# Editing a nanobody against an anti-sigma factor antagonist

The target was an anti-sigma factor antagonist, or possibly one domain of it, and the binder was a nanobody. All structures and binding changes described here came from computation, and none was checked by experiment.

Target sequence: MAETEGAAVPERLLITRTTTGDGVSLVVLAGEVDLDGSGRLREVLLASVESAPGTVVDFGEVGFLDSSGINVLISAHRAAESRGVWFRLAAPRDAVERVLRLVGVDALIPCYPSVERALTA

Starting nanobody: QVQLVESVGGLVQPGDSLRLSCAASGPTSDVNAIAWFRQVPGKEREFVSHIFLADFATYADSVEGRFTISRDSAKRTVYLQMNTLAPEDTAAYYCAALEYGGINIRSPENYDSWGQGTLVTVSS

In silico complex, binder last:
């Protein structure tokens, strides 16, 4: 039986959603946010916005964010506004921080240097 | 590939207003953002404004407060309202579509489709 593990293509974006003791949704991302993962991310973020008084998206392990991911974040922000719940970004590093600033999303969506600050803002 | 057609520009006086449109056709479901750039002969294309599908827009410092970008999704058209025009706004104006990829959305290199350009001249 031929071993095909070397041909497998790992997920480029891992998404983990947990709920804090206060009912806040913490969505932890790892990898790359691009077209490939944007559909899954959109579903998770919209579900979080609908079910929680607030959502924190943790970018601490995200190395890449493109225009597809930007549209998802903006859509989730708009959904949160319409429901009267909050939506915050946390811990963007290096290239991701530059993209958020360059596009101006950091002026639209509250962004914090750490998850802890996003949760206590 | 997305096709973009700009409206006819014009010759105007300082202080005048002009509205440009950019009509998109083809596979527009893949477009994440539309931008306006402008170019004076001998210079590189300069970012003017962009708008994402979620109607989030930003502007170059030199035009903020004077120019407004908007879109009409039903007509597949993006508009650039240019108010308080000055001679330094004289340029060829291009609309461009960003489909996928692209991190620096203010850089022309990241745009996949471009219009032919339209000339706006503000008399001095």
């Amino acid at each position: 039986m031929a071993e095909t593990e070397g041909a497998a293509v790992p997920e480029r974006l891992l998404i983990t959603r947990t709920t804090t003791g206060d009912g806040v949704s913490l969505v932890v991302l790892a990898g790359e946010v691009d077209l490939d993962g944007s559909g899954r991310l959109r579903e998770v973020l919209l579900a979080s916005v609908e079910s929680a008084p607030g959502t924190v998206v943790d970018f601490g392990e995200v190395g890449f964010l493109d225009s597809s991911g930007i549209n998802v974040l903006i859509s989730a922000h708009r959904a949160a506004e319409s429901r009267g719940v909050w939506f915050r970004l946390a811990a963007p590093r290096d290239a991701v921080e530059r993209v958020l600033r360059l596009v101006g999303v950091d002026a639209l969506i509250p962004c914090y240097p750490s998850v802890e600050r996003a949760l206590t803002a | 590939q997305v096709q973009l057609v700009e409206s006819v520009g014009g010759l105007v006086q300082p202080g005048d207003s002009l509205r440009l449109s950019c009509a998109a056709s083809g596979p527009t479901s893949d477009v994440n953002a539309i931008a306006w750039f402008r170019q004076v002969p001998g210079k590189e294309r300069e970012f003017v404004s962009h708008i994402f599908l979620a109607d989030f827009a930003t502007y170059a410092d030199s035009v903020e407060g004077r120019f407004t970008i908007s879109r009409d999704s039903a007509k597949r058209t993006v508009y650039l309202q240019m108010n308080t025009l000055a001679p330094e706004d004289t340029a060829a104006y291009y609309c461009a579509a960003l489909e996928y990829g692209g991190i620096n959305i203010r850089s022309p290199e990241n745009y996949d489709s471009w219009g032919q350009g339209t000339l706006v001249t503000v008399s001095s």

Residues are numbered sequentially along each chain, without an antibody numbering scheme.

In the starting model, N32 of CDR1 hydrogen-bonded to target S67, S68 and N71. CDR2 supplied two aromatic rings: F52 lay against target S67, I70, N71, I74 and V103, and F56 against target I74, G104, V105 and L108. In CDR3, Y100 met target L35, I103 met target F64 and V99, N104 met target L102, and I105 met target V103.

Each variant was made from, and compared with, the best design so far, called the reference.

## 1. L53K, A54N and F56I

Together, L53K, A54N and F56I were predicted to weaken binding. The backbone of L53 had hydrogen-bonded to target N71, while A54 and F56 both rested on target I74. The variant could not be placed reliably, and no single edit can be blamed.

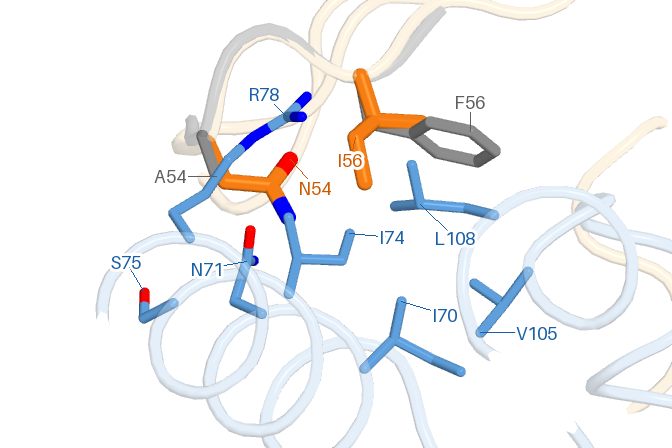
F56I and A54N laid onto the earlier pose near target N71, I74 and L108, with old side chains gray, new ones orange and target residues blue. Dashes in these pictures mark polar contacts in a single prediction; the text goes by what most predictions agree on, which may be fewer bonds.

## 2. F52V

The F52V variant was a poorer predicted binder. The ring had reached from target S67 across I70 and I74 to V103. Valine is also hydrophobic but probably too small to cover that surface, and no dependable binding mode emerged.

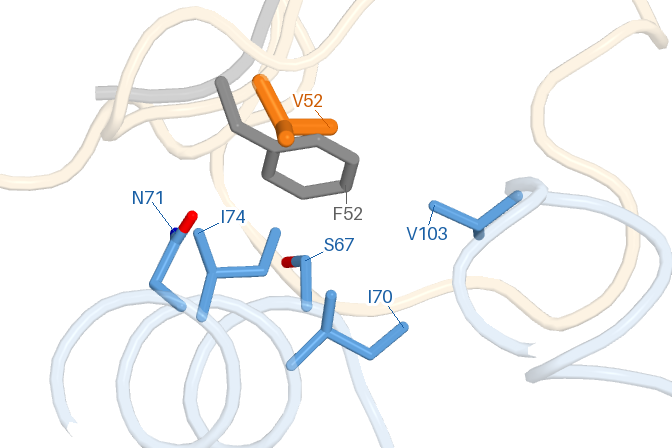
F52V beside target S67, I70, N71, I74 and V103.

## 3. E99Q, I103F and I105A

The combination of E99Q, I103F and I105A scored below the reference. E99 had only grazed target S67, whereas I103 and I105 sat on hydrophobic target side chains. Enlarging one isoleucine and shrinking the other may have spoiled the fit, although the variant's placement was too uncertain to tell.

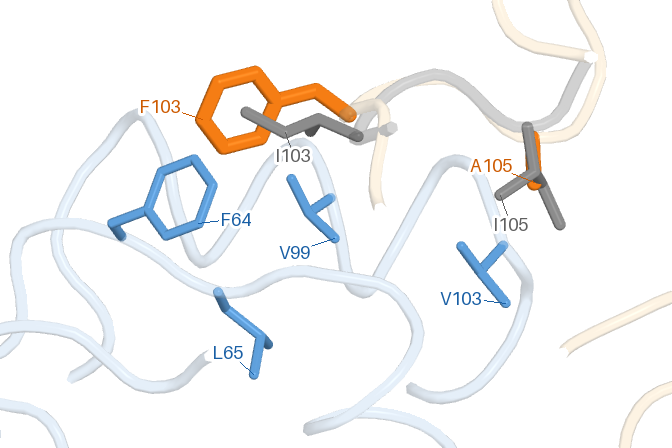
I103F and I105A near target F64, V99 and V103.

## 4. F52Y, D55N and L98G

With F52Y, D55N and L98G, the nanobody was predicted to bind worse. D55 and L98 had been marginal to the interface, near target R78 and S67 respectively. A hydroxyl might be hard to bury at position 52, or glycine might loosen CDR3, but no trustworthy model distinguished these possibilities.

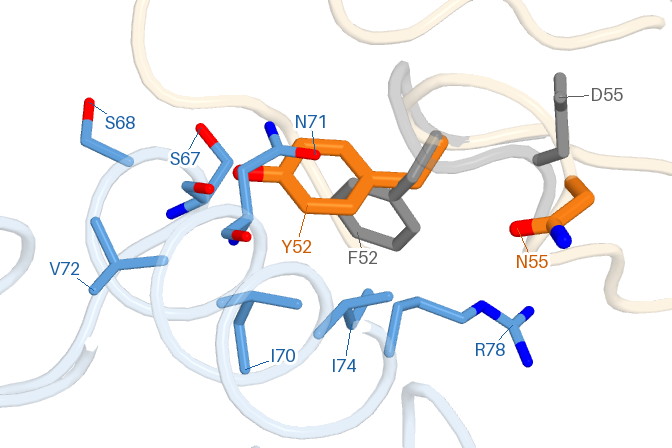
F52Y and D55N laid onto the earlier pose near target I70, N71, I74 and R78.

## 5. G101S

G101S was computed to be unfavorable. The glycine had brushed target D66 and S67, and the serine variant found no convincing placement. The loop may need a backbone shape, or a closeness to the target, that glycine best allows.

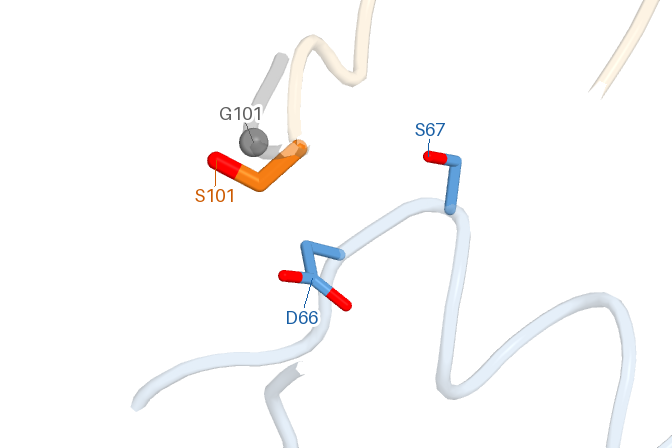
G101S next to target D66 and S67.

## 6. F56I

On its own, F56I was predicted to weaken binding. The flat ring had covered target I74, G104, V105 and L108, and without it the complex could not be modelled reliably. Hydrophobicity alone therefore seemed insufficient here.

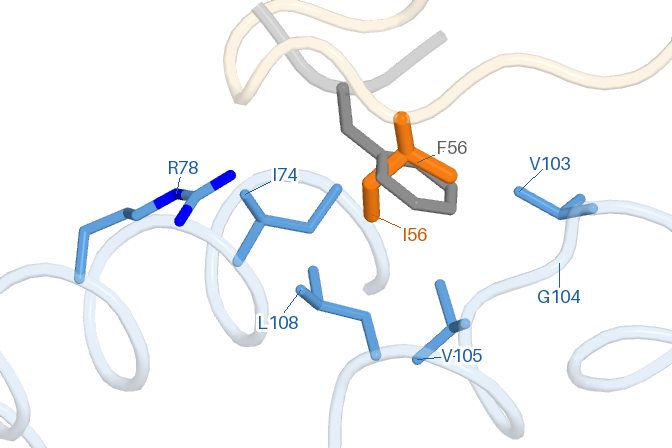
F56I facing target I74, G104, V105 and L108.

## 7. R106G

R106G scored below the reference. The arginine had made no lasting contact with the target, yet the variant's position became uncertain. The contacts do not explain this, though glycine may have left CDR3 too flexible.

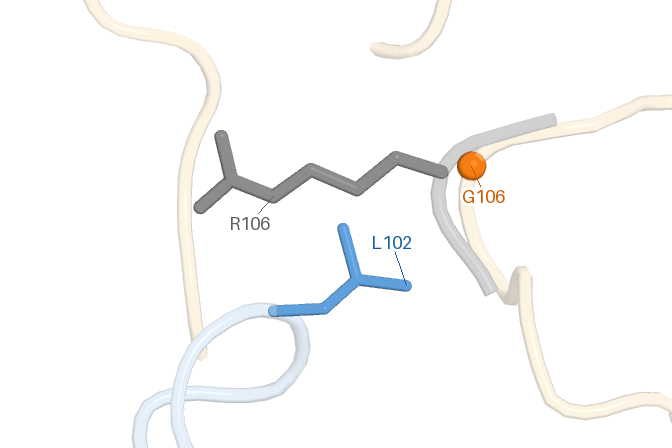
R106G near target L102.

## 8. T58K

T58K was predicted to strengthen binding, and this variant became the reference. Threonine and lysine alike only skimmed target V103. Elsewhere, A54 gained contact with target S75 and I103 with target D66, while I105 left target V103. The benefit may have been indirect.

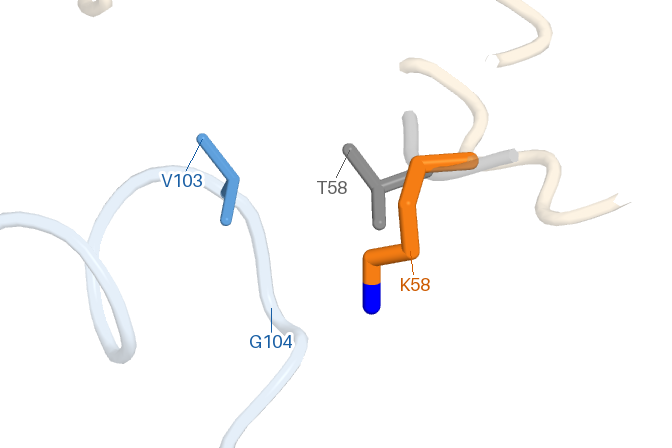
T58K beside target V103 and G104.

## 9. D55G

D55G left predicted binding essentially unchanged and was not kept. Position 55 hydrogen-bonded to target R78 through its backbone, which glycine could do too, and the backbone of A54 also bonded to R78 in the variant. The acidic side chain appeared dispensable in this setting.

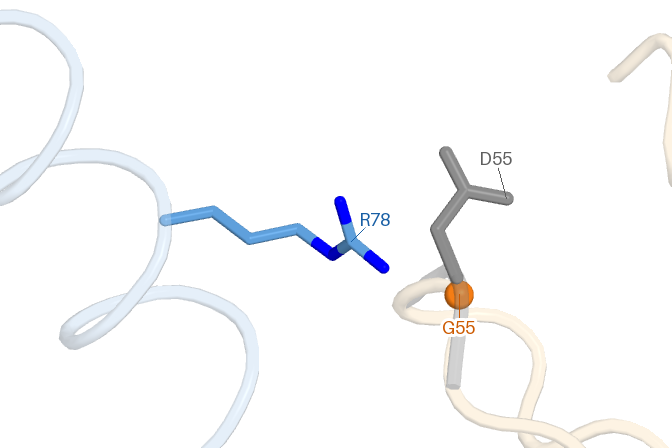
D55G next to target R78.

## 10. N32D

N32D was computed to be favorable and was carried forward. Aspartate kept the hydrogen bonds to target S67 and S68, gave up the side-chain bond to target N71, and added one to the backbone of S68. A carboxylate is a good acceptor for serine hydroxyls and backbone NH groups, which probably suited this helix end. G102 also formed a backbone-to-backbone bond with target S67, and D55 a salt bridge with target R78.

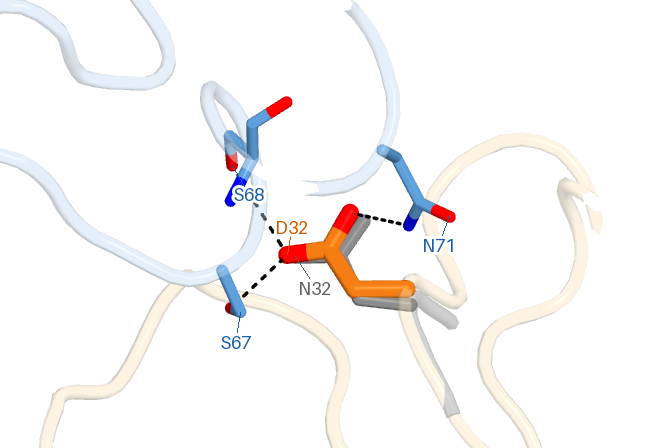
N32D with target S67, S68 and N71.

## 11. L53K, F56Y and G102I

Combining L53K, F56Y and G102I gave a much poorer predicted binder. K53 engaged target N71, and Y56 bonded to the backbone of target G104 but lost target V105. I102 lacked the glycine's backbone bonds to target S67, and D32 loosened its hold on target S68. Disruption around these serines is a plausible cause, though no edit was isolated.

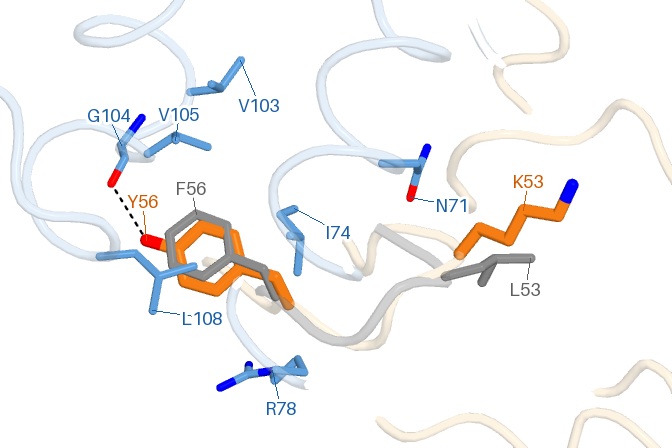
F56Y and L53K near target N71, I74, G104 and V105.

## 12. L53D, E99R and N110E

The variant with L53D, E99R and N110E was predicted to bind better and became the reference. Where leucine had scarcely reached target N71, D53 lay against it and hydrogen-bonded through its backbone. R99 only grazed target S67, and E110 made no persistent contact. The binder's H50 also bonded to the backbone of target V103. The credit belongs to the edits as a set.

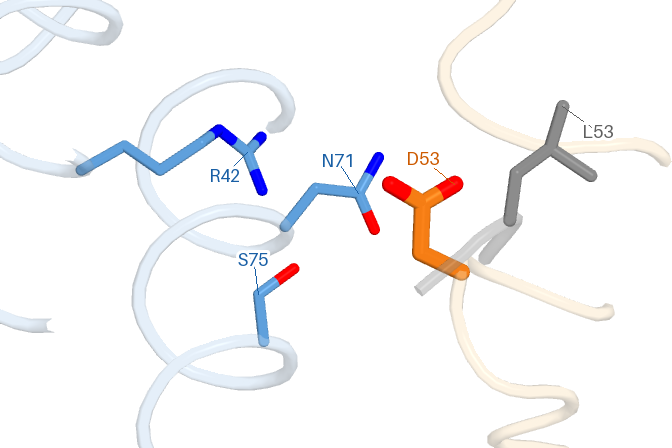
L53D near target R42, N71 and S75.

## 13. K58L

K58L was computed to be strongly unfavorable. The lysine had by now settled against target G104, whereas leucine sat on target V103, and H50 lost its contacts there. Since lysine had also outscored threonine, its length or charge may matter at this edge of the interface.

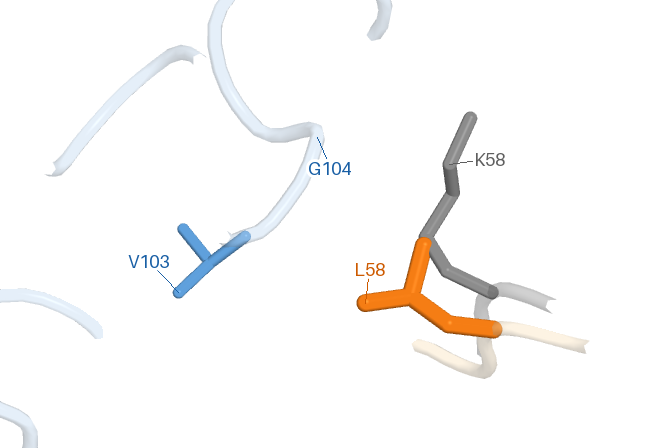
K58L beside target V103 and G104.

## 14. D53E, F56Y and G102A

D53E, F56Y and G102A together were predicted to weaken binding sharply. The original residues had held target N71, the patch around I74, and S67 respectively, and the variant had no credible docked arrangement. As in variant 11, positions 53, 56 and 102 changed together, so their effects remained entangled.

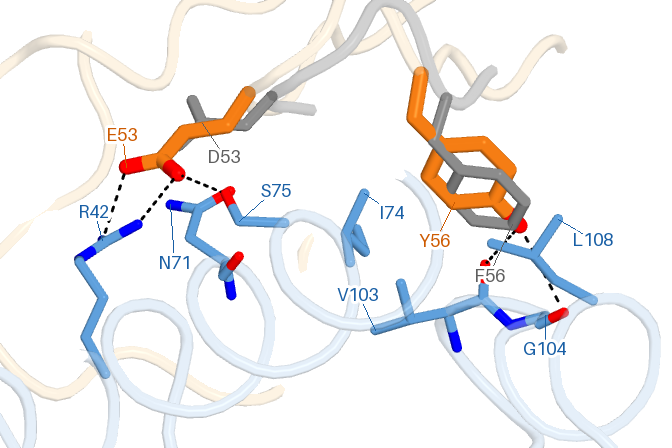
F56Y and D53E near target N71, I74, G104 and L108.

## 15. D32T, A54E and R99T

D32T, A54E and R99T produced a variant that scored far below the reference. T32 still hydrogen-bonded to target S67 but no longer to S68. E54 lay against target I74 and R78, and T99 lost the arginine's light touch on target S67. Losing the carboxylate at position 32 may have contributed, consistent with variant 10.

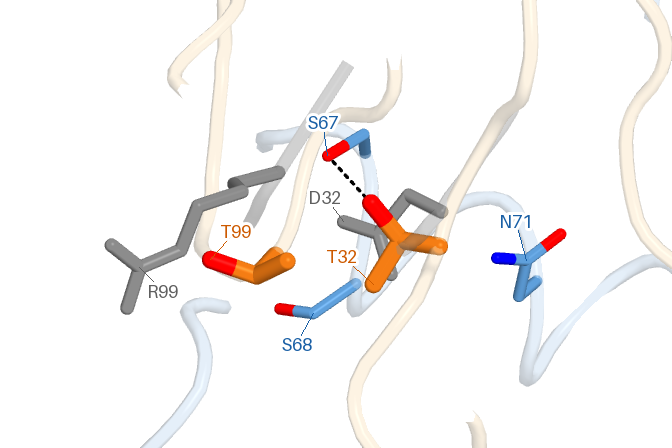
D32T and R99T near target S67, S68 and N71.

## 16. D55G

In this background, D55G was predicted to strengthen binding and was kept. D55 no longer had a stable target contact, and glycine only brushed target R78. F52 and the backbone of A54 regained target N71, and D32 settled against target S68, although H50 lost target V103. Glycine may have let CDR2 reseat itself. The contrast with variant 9 shows how an edit's predicted effect can depend on the surrounding sequence.

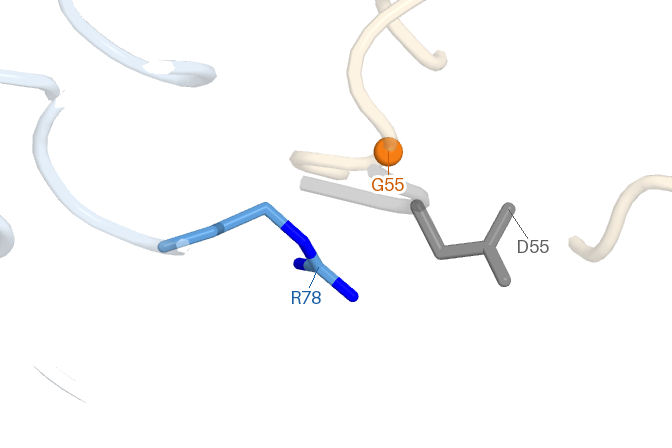
D55G beside target R78.

## 17. I105R

With I105R, the nanobody was predicted to bind far worse. Isoleucine had rested on target V103, and the arginine variant could not be positioned with any certainty. A long, charged side chain probably suited this hydrophobic spot poorly.

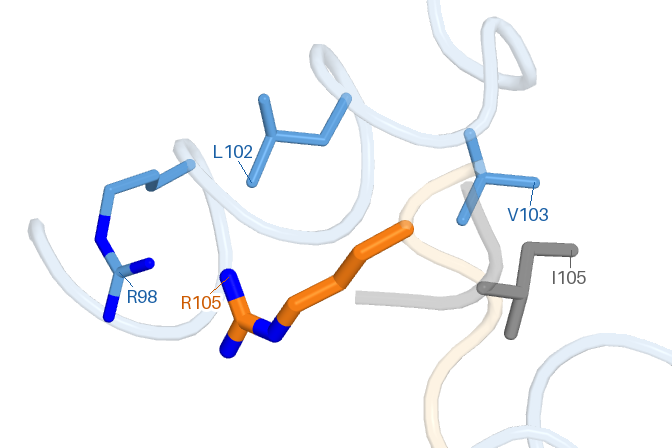
I105R near target R98, L102 and V103.

## 18. L98M

L98M was computed to be unfavorable. Both side chains made only glancing contact with target S67, but in the variant D32 eased away from target S68 and F52 from target S67. Leucine may have helped hold those residues in place.

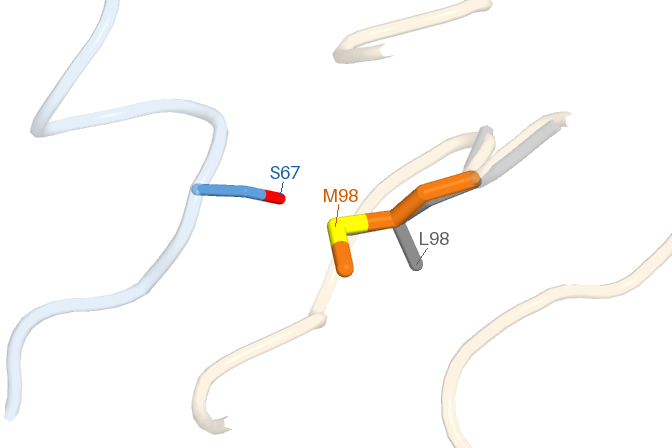
L98M next to target S67.

## The resulting design

Variant 16 was the best overall, carrying N32D, L53D, D55G, T58K, E99R and N110E. It was a far better predicted binder than the starting nanobody, and its interface was modelled with confidence.

Final nanobody: QVQLVESVGGLVQPGDSLRLSCAASGPTSDVDAIAWFRQVPGKEREFVSHIFDAGFAKYADSVEGRFTISRDSAKRTVYLQMNTLAPEDTAAYYCAALRYGGINIRSPEEYDSWGQGTLVTVSS

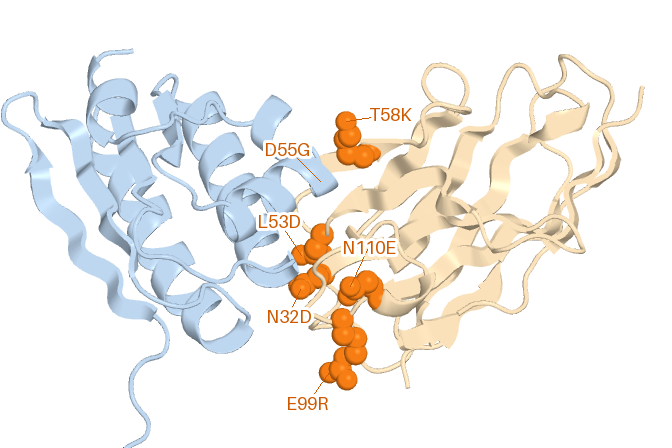
The whole final complex, with the target pale blue, the binder pale orange and side chains that differ from the start as orange spheres.

## What this target wants

At the target's polar patch of S67, S68 and N71, the predictions favor aspartate at binder position 32, supported by backbone hydrogen bonds from D53, A54, G101 and G102. They favor keeping the CDR3 glycines, although only G101 was tested alone.

On the hydrophobic surface formed by target I70, I74, V103, V105 and L108, they favor phenylalanine at binder positions 52 and 56 and isoleucine at 105. Binder Y100, I103 and N104 extend the modelled interface to target L35, F64 and L102. At the margins, lysine is preferred at 58 and, in the final background, glycine at 55.

The predictions argue against smaller aliphatic replacements for the phenylalanines, arginine at 105 and leucine at 58. Tyrosine at 52 or 56 appeared only in unfavorable combinations, so it is suspect but untested alone. Residues with little target contact also deserve care, since replacing L98 or R106 weakened predicted binding.